# Fitting a minibinder to a reelin domain-containing protein

The surface this binder covers is mostly loops: a run of neighbouring tyrosines, a short strand carrying a leucine, and a polar turn with an aspartate and a serine. It belongs to a reelin domain-containing protein from the krill Meganyctiphanes norvegica, possibly shown here as a single domain.

Target: MFRYSLILLGLIVPLVHCYSSGAPPGACHNLMPGHGYEPQQVQSPVTLSAPATVPRGSTIKLTLKGDSGNNFLGFIVRAYEDNLGSSGHFEGILDSQTLTCDSPDDSATHFSNSIKDQVEIHWTAPNYYYTTNVTFKSTVVINYSTIFLNQPINVQVLYDPSLP

Starting binder: SEEEFEKMVEEIREEMKKEAKIIVKRMKNKSKEAQKSNLPRELHKVVDRYKKENGFPEEITHRIDKRLMKEFVERFENGEFDENQ

Here is the predicted structure of the unmutated complex.
Amino acid sequence: MFRYSLILLGLIVPLVHCYSSGAPPGACHNLMPGHGYEPQQVQSPVTLSAPATVPRGSTIKLTLKGDSGNNFLGFIVRAYEDNLGSSGHFEGILDSQTLTCDSPDDSATHFSNSIKDQVEIHWTAPNYYYTTNVTFKSTVVINYSTIFLNQPINVQVLYDPSLP
Amino acid sequence: SEEEFEKMVEEIREEMKKEAKIIVKRMKNKSKEAQKSNLPRELHKVVDRYKKENGFPEEITHRIDKRLMKEFVERFENGEFDENQ
């Protein structure tokens, strides 16, 4: 009896919120917080923004913000390079923490399931000696059953502009 | 000279090959996507080390890094480092 209760609680906790303290490793592939609910088919009420271009090796700010005062409980953000997989690394600050999916700290997720209207996320661009494009993909959870897969955004990571 | 450049590229290529084998072997129980994600991160360090040790200008470093990174992504995707070792 007690063992069944613990198993149920363990299963419920992973399925309900991507955990109250961040997305589970199972979200790495599809950026979904759990299963049982399909993502909404309309535009997300939460926008991820970033500078359009950044210097290689720089640490930049991404902003995840609810449009028109909308709130959210959770998120996952991952960065990808075409043909290379995950790119750069994230840093945990205030309301965000890192998750390791394929490479160290290659994802950012919520620190807690508190109600949020804006989250600042820090990301450090790769330091390659060539210009590359990084695509950020993100998912937000408005409540237990309401999930949005955001439109991907692109950031160009610039090779040292001081070179001729 | 281009002869010196190509010689250096060969040295770096051989070091990158060694590193690629180490990374893939260490990650043999991980998915191909995880291996692919880690390869550029680790192989880039070889170029960075050579730049710092040899004092390469940015232009030379750019040529090397772009050329060899493209090469090793293709070699990985073609299965050169698969298995099996």
């Amino acid at each position: 009896m007690f063992r069944y209760s613990l198993i149920l609680l363990g299963l419920i906790v992973p399925l309900v919120h991507c955990y109250s303290s961040g997305a589970p490793p199972g979200a790495c592939h599809n950026l979904m917080p759990g299963h049982g609910y399909e993502p909404q088919q309309v535009q997300s009420p939460v926008t991820l923004s970033a500078p359009a271009t950044v210097p290689r090796g720089s640490t930049i700010k991404l902003t995840l913000k609810g449009d028109s005062g909308n709130n959210f409980l959770g998120f996952i953000v991952r960065a990808y390079e075409d043909n290379l997989g995950s790119s750069g690394h994230f840093e945990g600050i205030l309301d965000s923490q890192t998750l390791t999916c394929d490479s160290p700290d290659d994802s950012a997720t919520h620190f807690s399931n508190s109600i949020k209207d804006q989250v600042e996320i820090h990301w450090t661009a790769p330091n390659y000696y060539y210009t590359t494009n990084v695509t950020f993909k993100s998912t937000v959870v408005i409540n237990y059953s309401t999930i949005f897969l955001n439109q991907p955004i692109n950031v160009q990571v610039l090779y040292d502009p001081s070179l001729p | 000279s281009e002869e010196e450049f190509e010689k250096m590229v060969e040295e770096i290529r051989e070091e990158m090959k060694k590193e690629a084998k180490i990374i893939v072997k260490r990650m043999k129980n991980k998915s191909k996507e995880a291996q692919k994600s880690n390869l550029p991160r680790e192989l880039h360090k070889v170029v960075d080390r050579y730049k710092k040790e040899n004092g390469f200008p940015e232009e030379i470093t750019h040529r090397i890094d772009k050329r060899l990174m493209k090469e090793f992504v293709e070699r990985f995707e073609n299965g050169e480092f698969d298995e099996n070792q």

The 85-residue binder meets this surface with its second and third helices. All structures and binding effects here are computed, not measured. Each trial makes swaps in the incumbent, the best design so far.

## 1. E58D/D65Q

Binder Glu58 forms a salt bridge with target Arg56 and contacts Tyr159 and Leu163. Binder Asp65 hydrogen-bonds to the backbone of target Tyr129 and touches Tyr130. Does E58D/D65Q impair binding?

Prediction: Yes. The variant has no reliable placement. The shorter Asp58 may struggle to reach target Arg56, though either swap could be responsible.

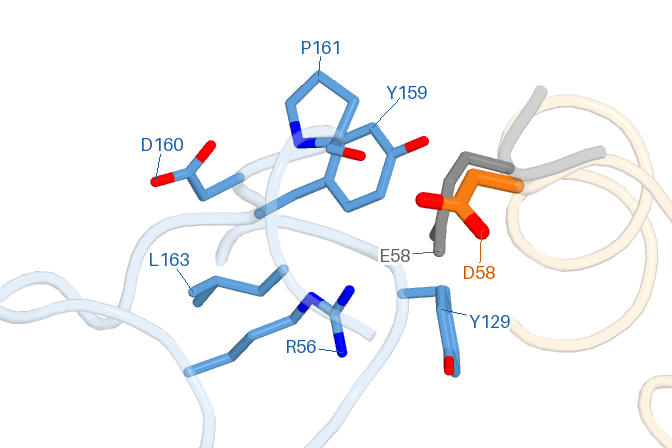
E58D near target Arg56 and Tyr159, with the old side chain gray, the new one orange and target residues blue. Here and below, any dashes link polar atoms that lie close in one sampled model; only those that persist from model to model count as bonds in the text.

## 2. S37N

Binder Ser37 rests on target Gly85 and hydrogen-bonds to the Ser86 backbone. Does S37N send binding up, down or leave it flat?

Prediction: Down, with the docking uncertain. Asparagine may be too large to sit so close to the strand.

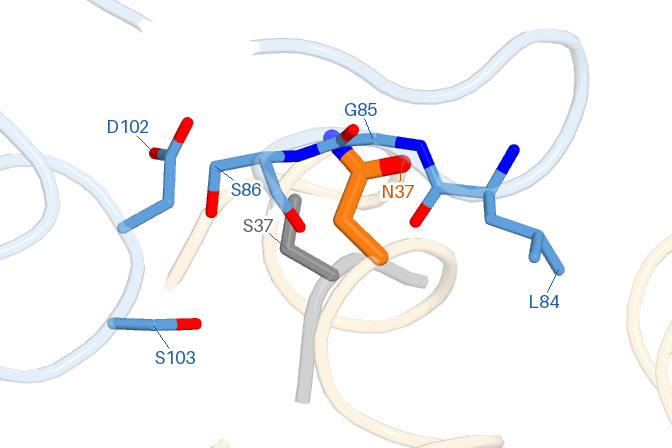
S37N overlaid on the incumbent's pose, near target Gly85 and Ser86.

## 3. E59A/D65K

Binder Glu59 only grazes target Tyr159, while Asp65 engages Tyr129 and Tyr130. How does E59A/D65K look for binding?

Prediction: Poor; binding deteriorates. No clear pose emerges. Reversing the charge at the better-connected position 65 is the likelier cause, but is not isolated.

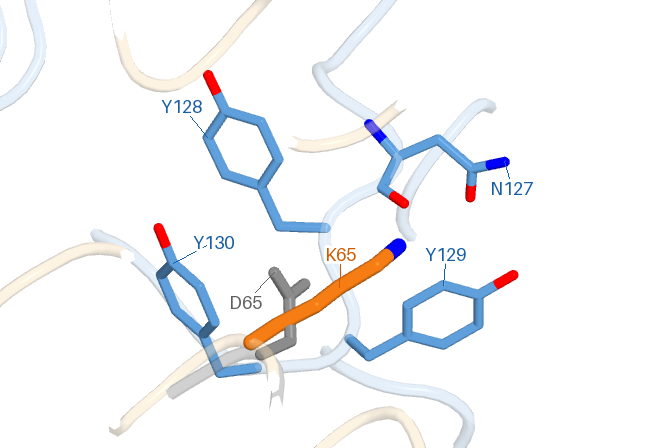
D65K overlaid on the incumbent's pose, near target Tyr129 and Tyr130.

## 4. R41Y/K66R

Binder Arg41 hydrogen-bonds to target Ser103 and the Gly88 backbone; binder Lys66 leans on target Tyr130. What happens with R41Y/K66R?

Prediction: Binding probably deteriorates sharply. The complex is poorly defined, perhaps because a rigid ring cannot copy arginine's flexible, polar reach.

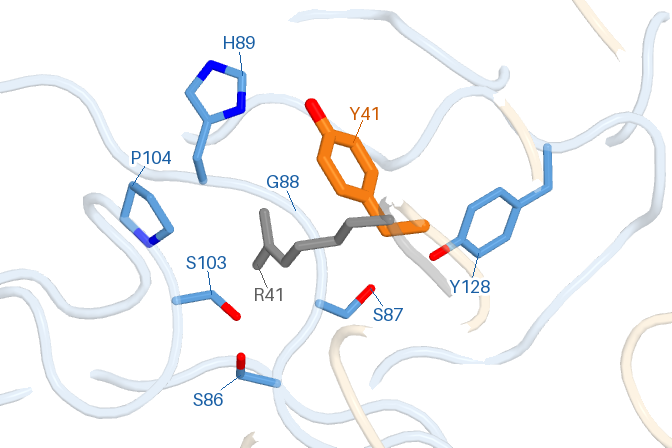
R41Y overlaid on the incumbent's pose, near target Gly88 and Ser103.

## 5. A34G

Binder Ala34 touches target Asp102. How does A34G stack up against the incumbent?

Prediction: Behind it, without a dependable pose. Glycine removes the contacting methyl group and may loosen the helix.

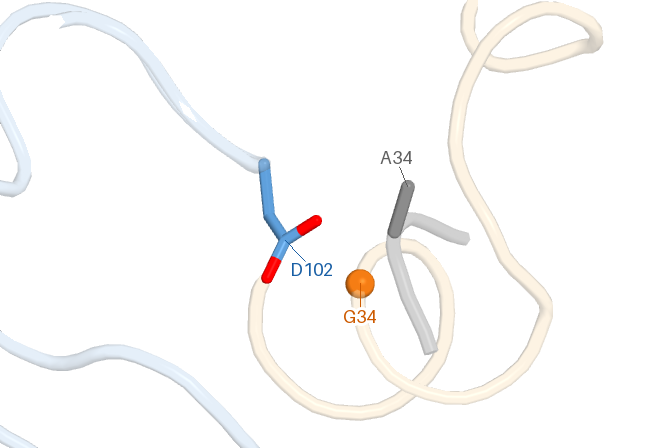
A34G overlaid on the incumbent's pose, beside target Asp102.

## 6. R41V/H44Y

Binder Arg41 reaches target Gly88 and Ser103. Binder His44 hydrogen-bonds to the target's Asn127 backbone and lies against Tyr128 and Tyr129. Does R41V/H44Y impair binding?

Prediction: Yes, severely, and the placement is doubtful. Valine's side chain cannot hydrogen-bond, and another tyrosine may crowd the target's rings.

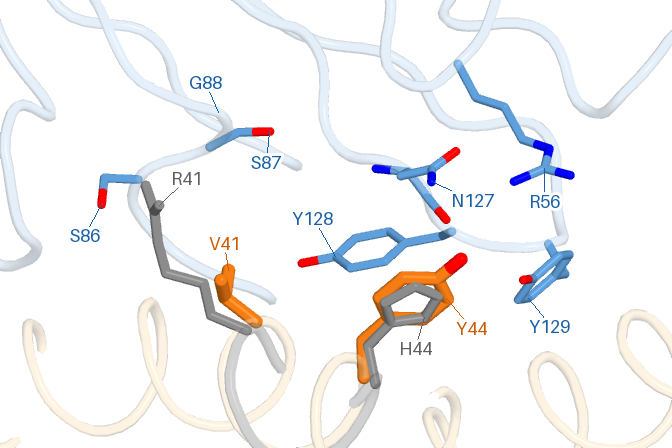
R41V/H44Y overlaid on the incumbent's pose, near target Gly88, Asn127, Tyr128 and Tyr129.

## 7. K36L/E58I

Binder Lys36 hydrogen-bonds to the target's Asn83 backbone and touches Leu84; binder Glu58 pairs with target Arg56. Is binding up, down or flat with K36L/E58I?

Prediction: Far down, with no settled pose. Both swaps replace a charge with hydrocarbon, plausibly sacrificing polar contacts at both ends of the site.

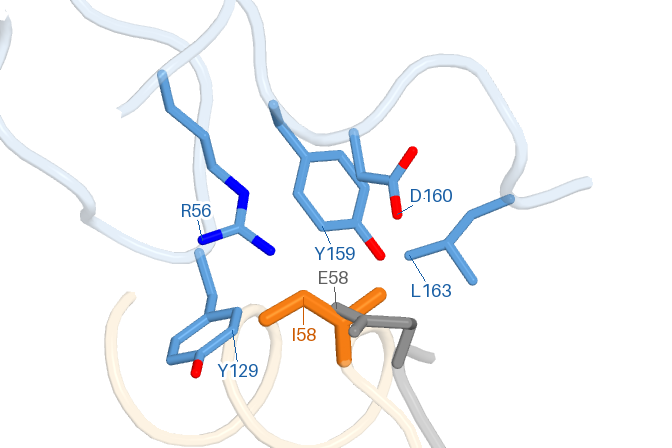
E58I overlaid on the incumbent's pose, near target Arg56 and Tyr159.

## 8. M27L/T61V

Binder Met27, in the first helix, makes no lasting target contact. Binder Thr61 sits against target Tyr129. How does M27L/T61V look?

Prediction: Promising; binding improves, and this becomes the incumbent. Leu27 stays off the interface and Val61 keeps the Tyr129 contact. Binder Val47 now meets that ring too, and Pro40 meets target Tyr128, while binder Asn38 and Arg41 lose some contact with target Ser103. A methyl in place of threonine's hydroxyl may suit the aromatic surface, though Leu27 could contribute.

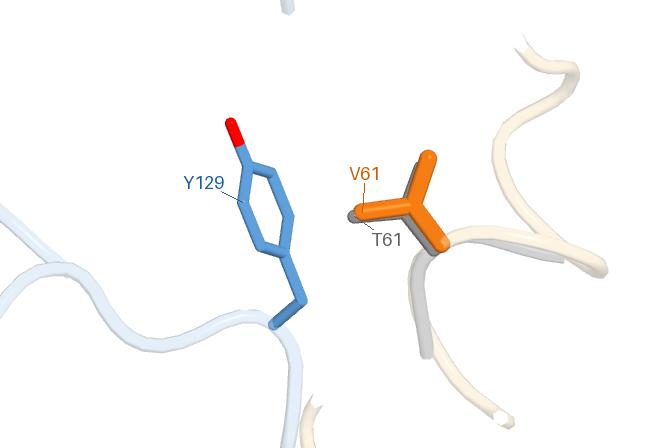
T61V beside target Tyr129.

## 9. K36S/R41I

In the new incumbent, Lys36 touches target Leu84 and Arg41 hydrogen-bonds to target Ser103. What happens with K36S/R41I?

Prediction: Binding probably falls steeply. The docking is unresolved; shortening two long, basic side chains may leave both contacts out of reach.

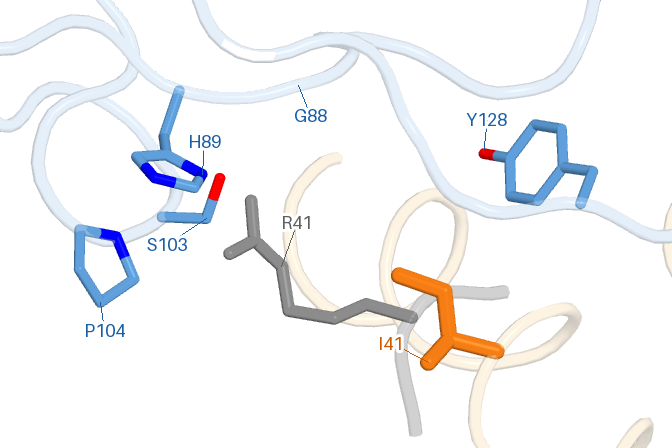
R41I near target Ser103 and Pro104.

## 10. I22E/D65E

Binder Ile22 has no steady partner on the target. Binder Asp65 touches target Tyr129 and Tyr130 and hydrogen-bonds to the former's backbone. How does I22E/D65E stack up?

Prediction: Ahead, and both swaps carry forward. Glu65 keeps those contacts and adds target Tyr128, while Glu22 stays clear of the target. Binder Val73 gains target Asn83, but binder His44 loses its bond to target Asn127, and binder Glu33 approaches the like-charged target Asp102. Glutamate's extra methylene plausibly helps span the tyrosines, although Glu22 may share the credit.

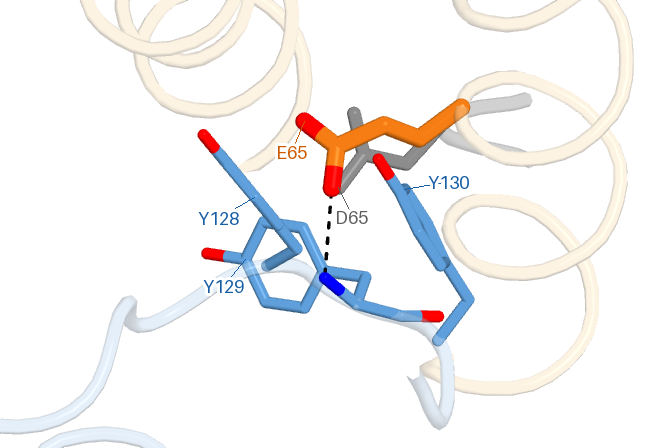
D65E against target Tyr128, Tyr129 and Tyr130.

## 11. A34L/P40Y

Binder Ala34 touches target Asp102, and binder Pro40 nestles against target Leu84 and Tyr128. Does A34L/P40Y impair binding?

Prediction: Yes, heavily. No trustworthy pose remains, perhaps because both replacements are too bulky for these close contacts.

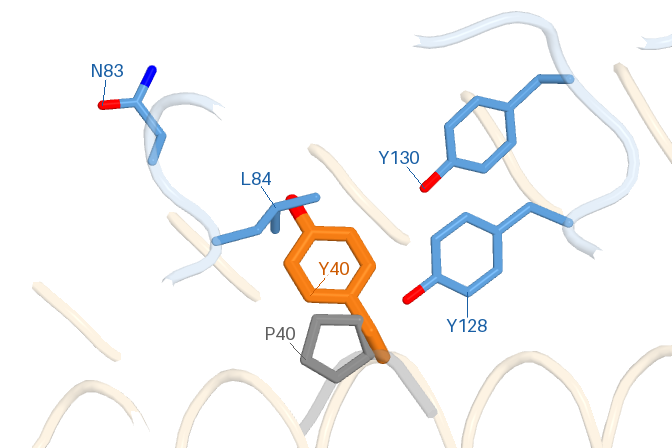
P40Y overlaid on the incumbent's pose, near target Leu84 and Tyr128.

## 12. K36E

Binder Lys36 lies along target Asn83 and Leu84. Up, down or flat for binding with K36E?

Prediction: Sharply down, with the placement uncertain. This swap stands alone, suggesting that lysine's length or positive charge matters here.

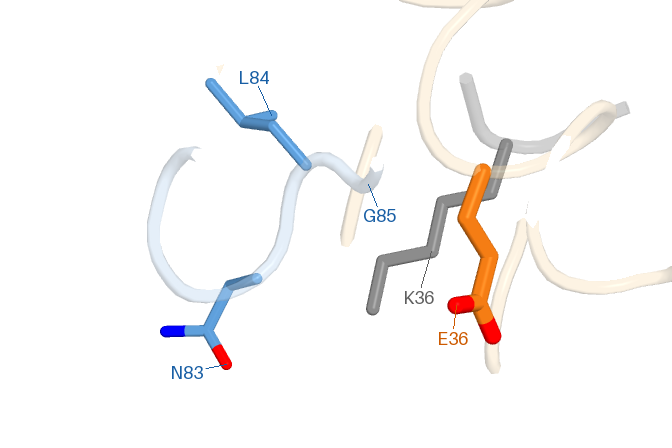
K36E overlaid on the incumbent's pose, near target Asn83 and Leu84.

## 13. D48S/E65D

Binder Asp48 hydrogen-bonds to target Tyr129, and binder Glu65 spans all three neighbouring tyrosines. How does D48S/E65D look?

Prediction: Very poor; binding deteriorates greatly. Ser48 keeps the hydrogen bond, but Asp65 loses target Tyr128. Binder His44 regains its bond to target Asn127, and binder Val73 leaves target Asn83. This reversal of trial 10's contacts supports glutamate at 65, though losing the charge at 48 may also hurt.

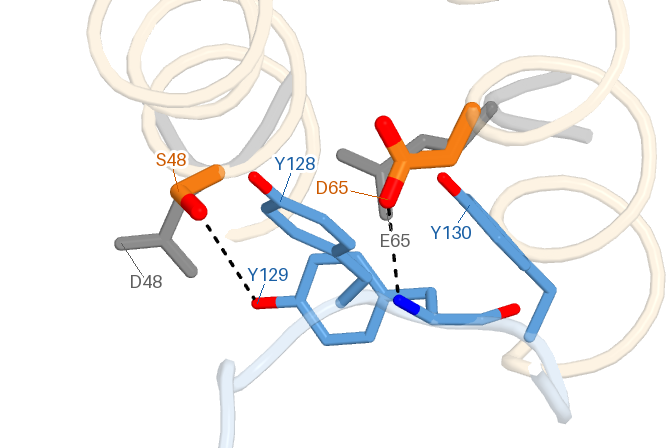
D48S/E65D beside target Tyr128, Tyr129 and Tyr130.

## 14. K36D/K51D

Binder Lys36 contacts target Asn83 and Leu84, while binder Lys51 flanks target Tyr129. What happens with K36D/K51D?

Prediction: Binding probably suffers badly. The pose is unreliable; short, acidic aspartates likely cannot supply lysine's long contact surface.

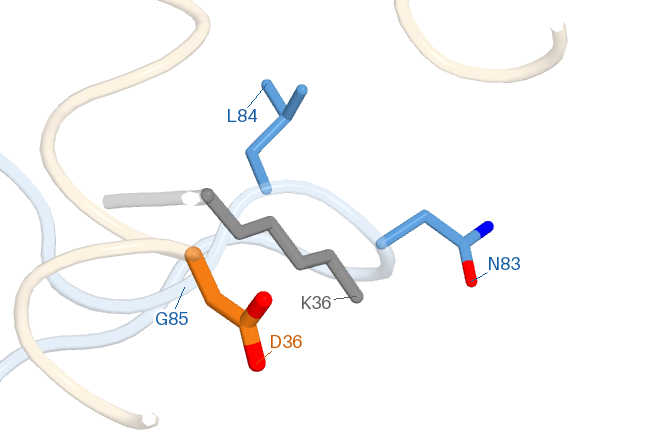
K36D overlaid on the incumbent's pose, near target Asn83 and Leu84.

## 15. H62N

Binder His62 hydrogen-bonds to the target's Tyr129 backbone and touches Tyr130 and Tyr159. How does H62N stack up?

Prediction: Far behind, with no convincing docking. Asparagine can still hydrogen-bond, so histidine's ring is probably what it fails to replace.

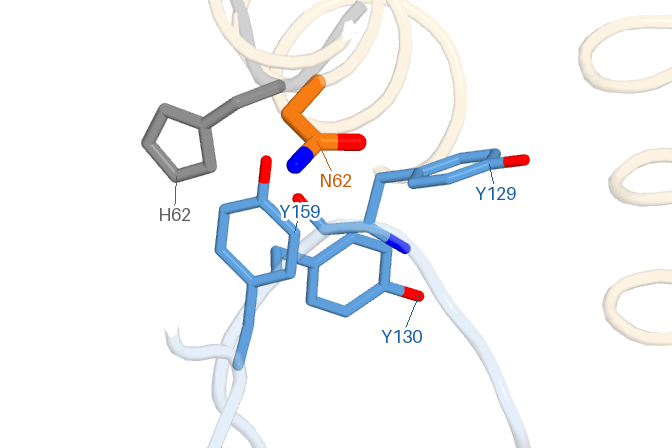
H62N overlaid on the incumbent's pose, near target Tyr129, Tyr130 and Tyr159.

## 16. K36N/R41L

Binder Lys36 lies on target Asn83 and Leu84; binder Arg41 now only brushes target Ser103, Pro104 and Tyr128. Does K36N/R41L impair binding?

Prediction: Yes, greatly, leaving the pose in doubt. Losing Lys36 may be enough, as in trial 12, so arginine's share is unclear.

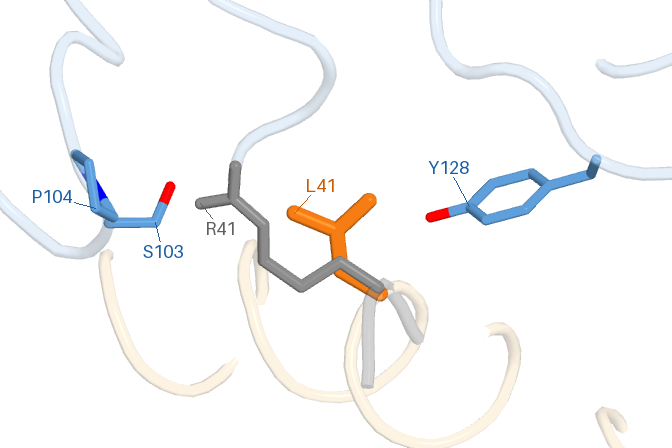
R41L overlaid on the incumbent's pose, near target Ser103, Pro104 and Tyr128.

## 17. P40M/D48R

Binder Pro40 contacts target Leu84 and Tyr128, and binder Asp48 hydrogen-bonds to target Tyr129. Is binding up, down or flat with P40M/D48R?

Prediction: Far down, and the complex is ill-defined. Methionine may overfill proline's space, while arginine replaces a short hydrogen-bond acceptor with a long donor.

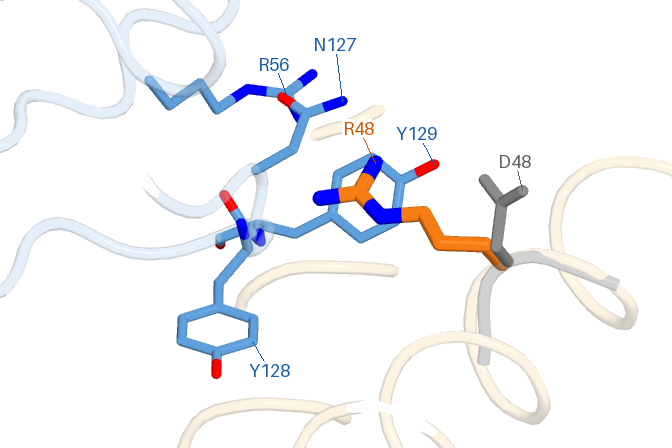
D48R overlaid on the incumbent's pose, near target Tyr129.

## 18. N54D

Binder Asn54, in the second helix, makes no persistent target contact. How does N54D look?

Prediction: Promising; binding improves and the swap stays. Asp54 also remains off the interface. Binder Glu58 trades its backbone hydrogen bond to target Tyr159 for packing against that residue. These contacts do not explain the gain.

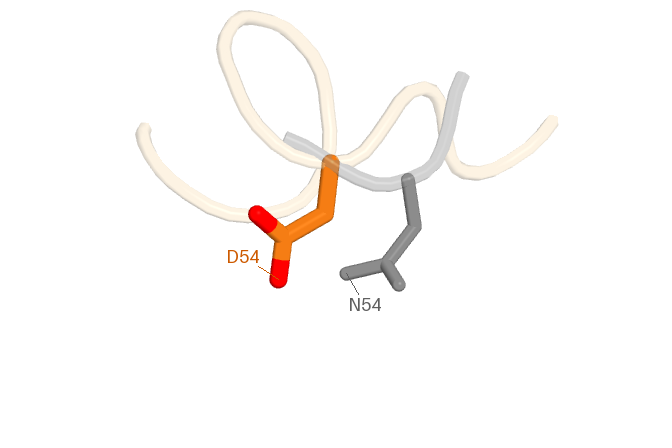
N54D, with no target residue close enough to be drawn.

## What this target wants

The best design carries I22E/M27L/N54D/T61V/D65E. It is predicted to bind far better than the start, with a confidently modelled interface.

Final binder: SEEEFEKMVEEIREEMKKEAKEIVKRLKNKSKEAQKSNLPRELHKVVDRYKKEDGFPEEIVHRIEKRLMKEFVERFENGEFDENQ

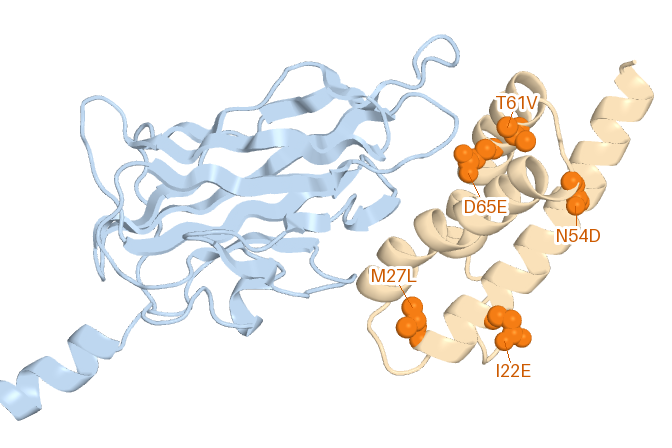
The final complex, with the target pale blue, the binder pale orange and side chains changed from the start as orange spheres.

The predictions favor surrounding target Tyr128, Tyr129 and Tyr130. On the binder, that means a ring at His62, a long acid at Glu65 and a short hydrogen-bond acceptor at Asp48. Nonpolar Val47, Val61 and Met69 line the tyrosines, along with His44, Lys51 and Lys66. Binder Glu58 extends the interface to target Tyr159 and Pro161.

Near target Leu84 and Asp102, the predictions favor the binder's long, basic Lys36 and compact Ala34, Ser37 and Pro40, with Asn38 bonding to the target backbone. Binder Arg41 is worth keeping, with a caveat: every variant replacing it falls far behind, but each includes another swap, and it makes no steady contact in the final model.

The clearest things to avoid, each tested alone, are glycine at binder position 34, glutamate at 36, and asparagine at 37 or 62. Paired swaps also argue, less directly, against bulk at 40, reversed charges around the tyrosines and a shorter acid at 65.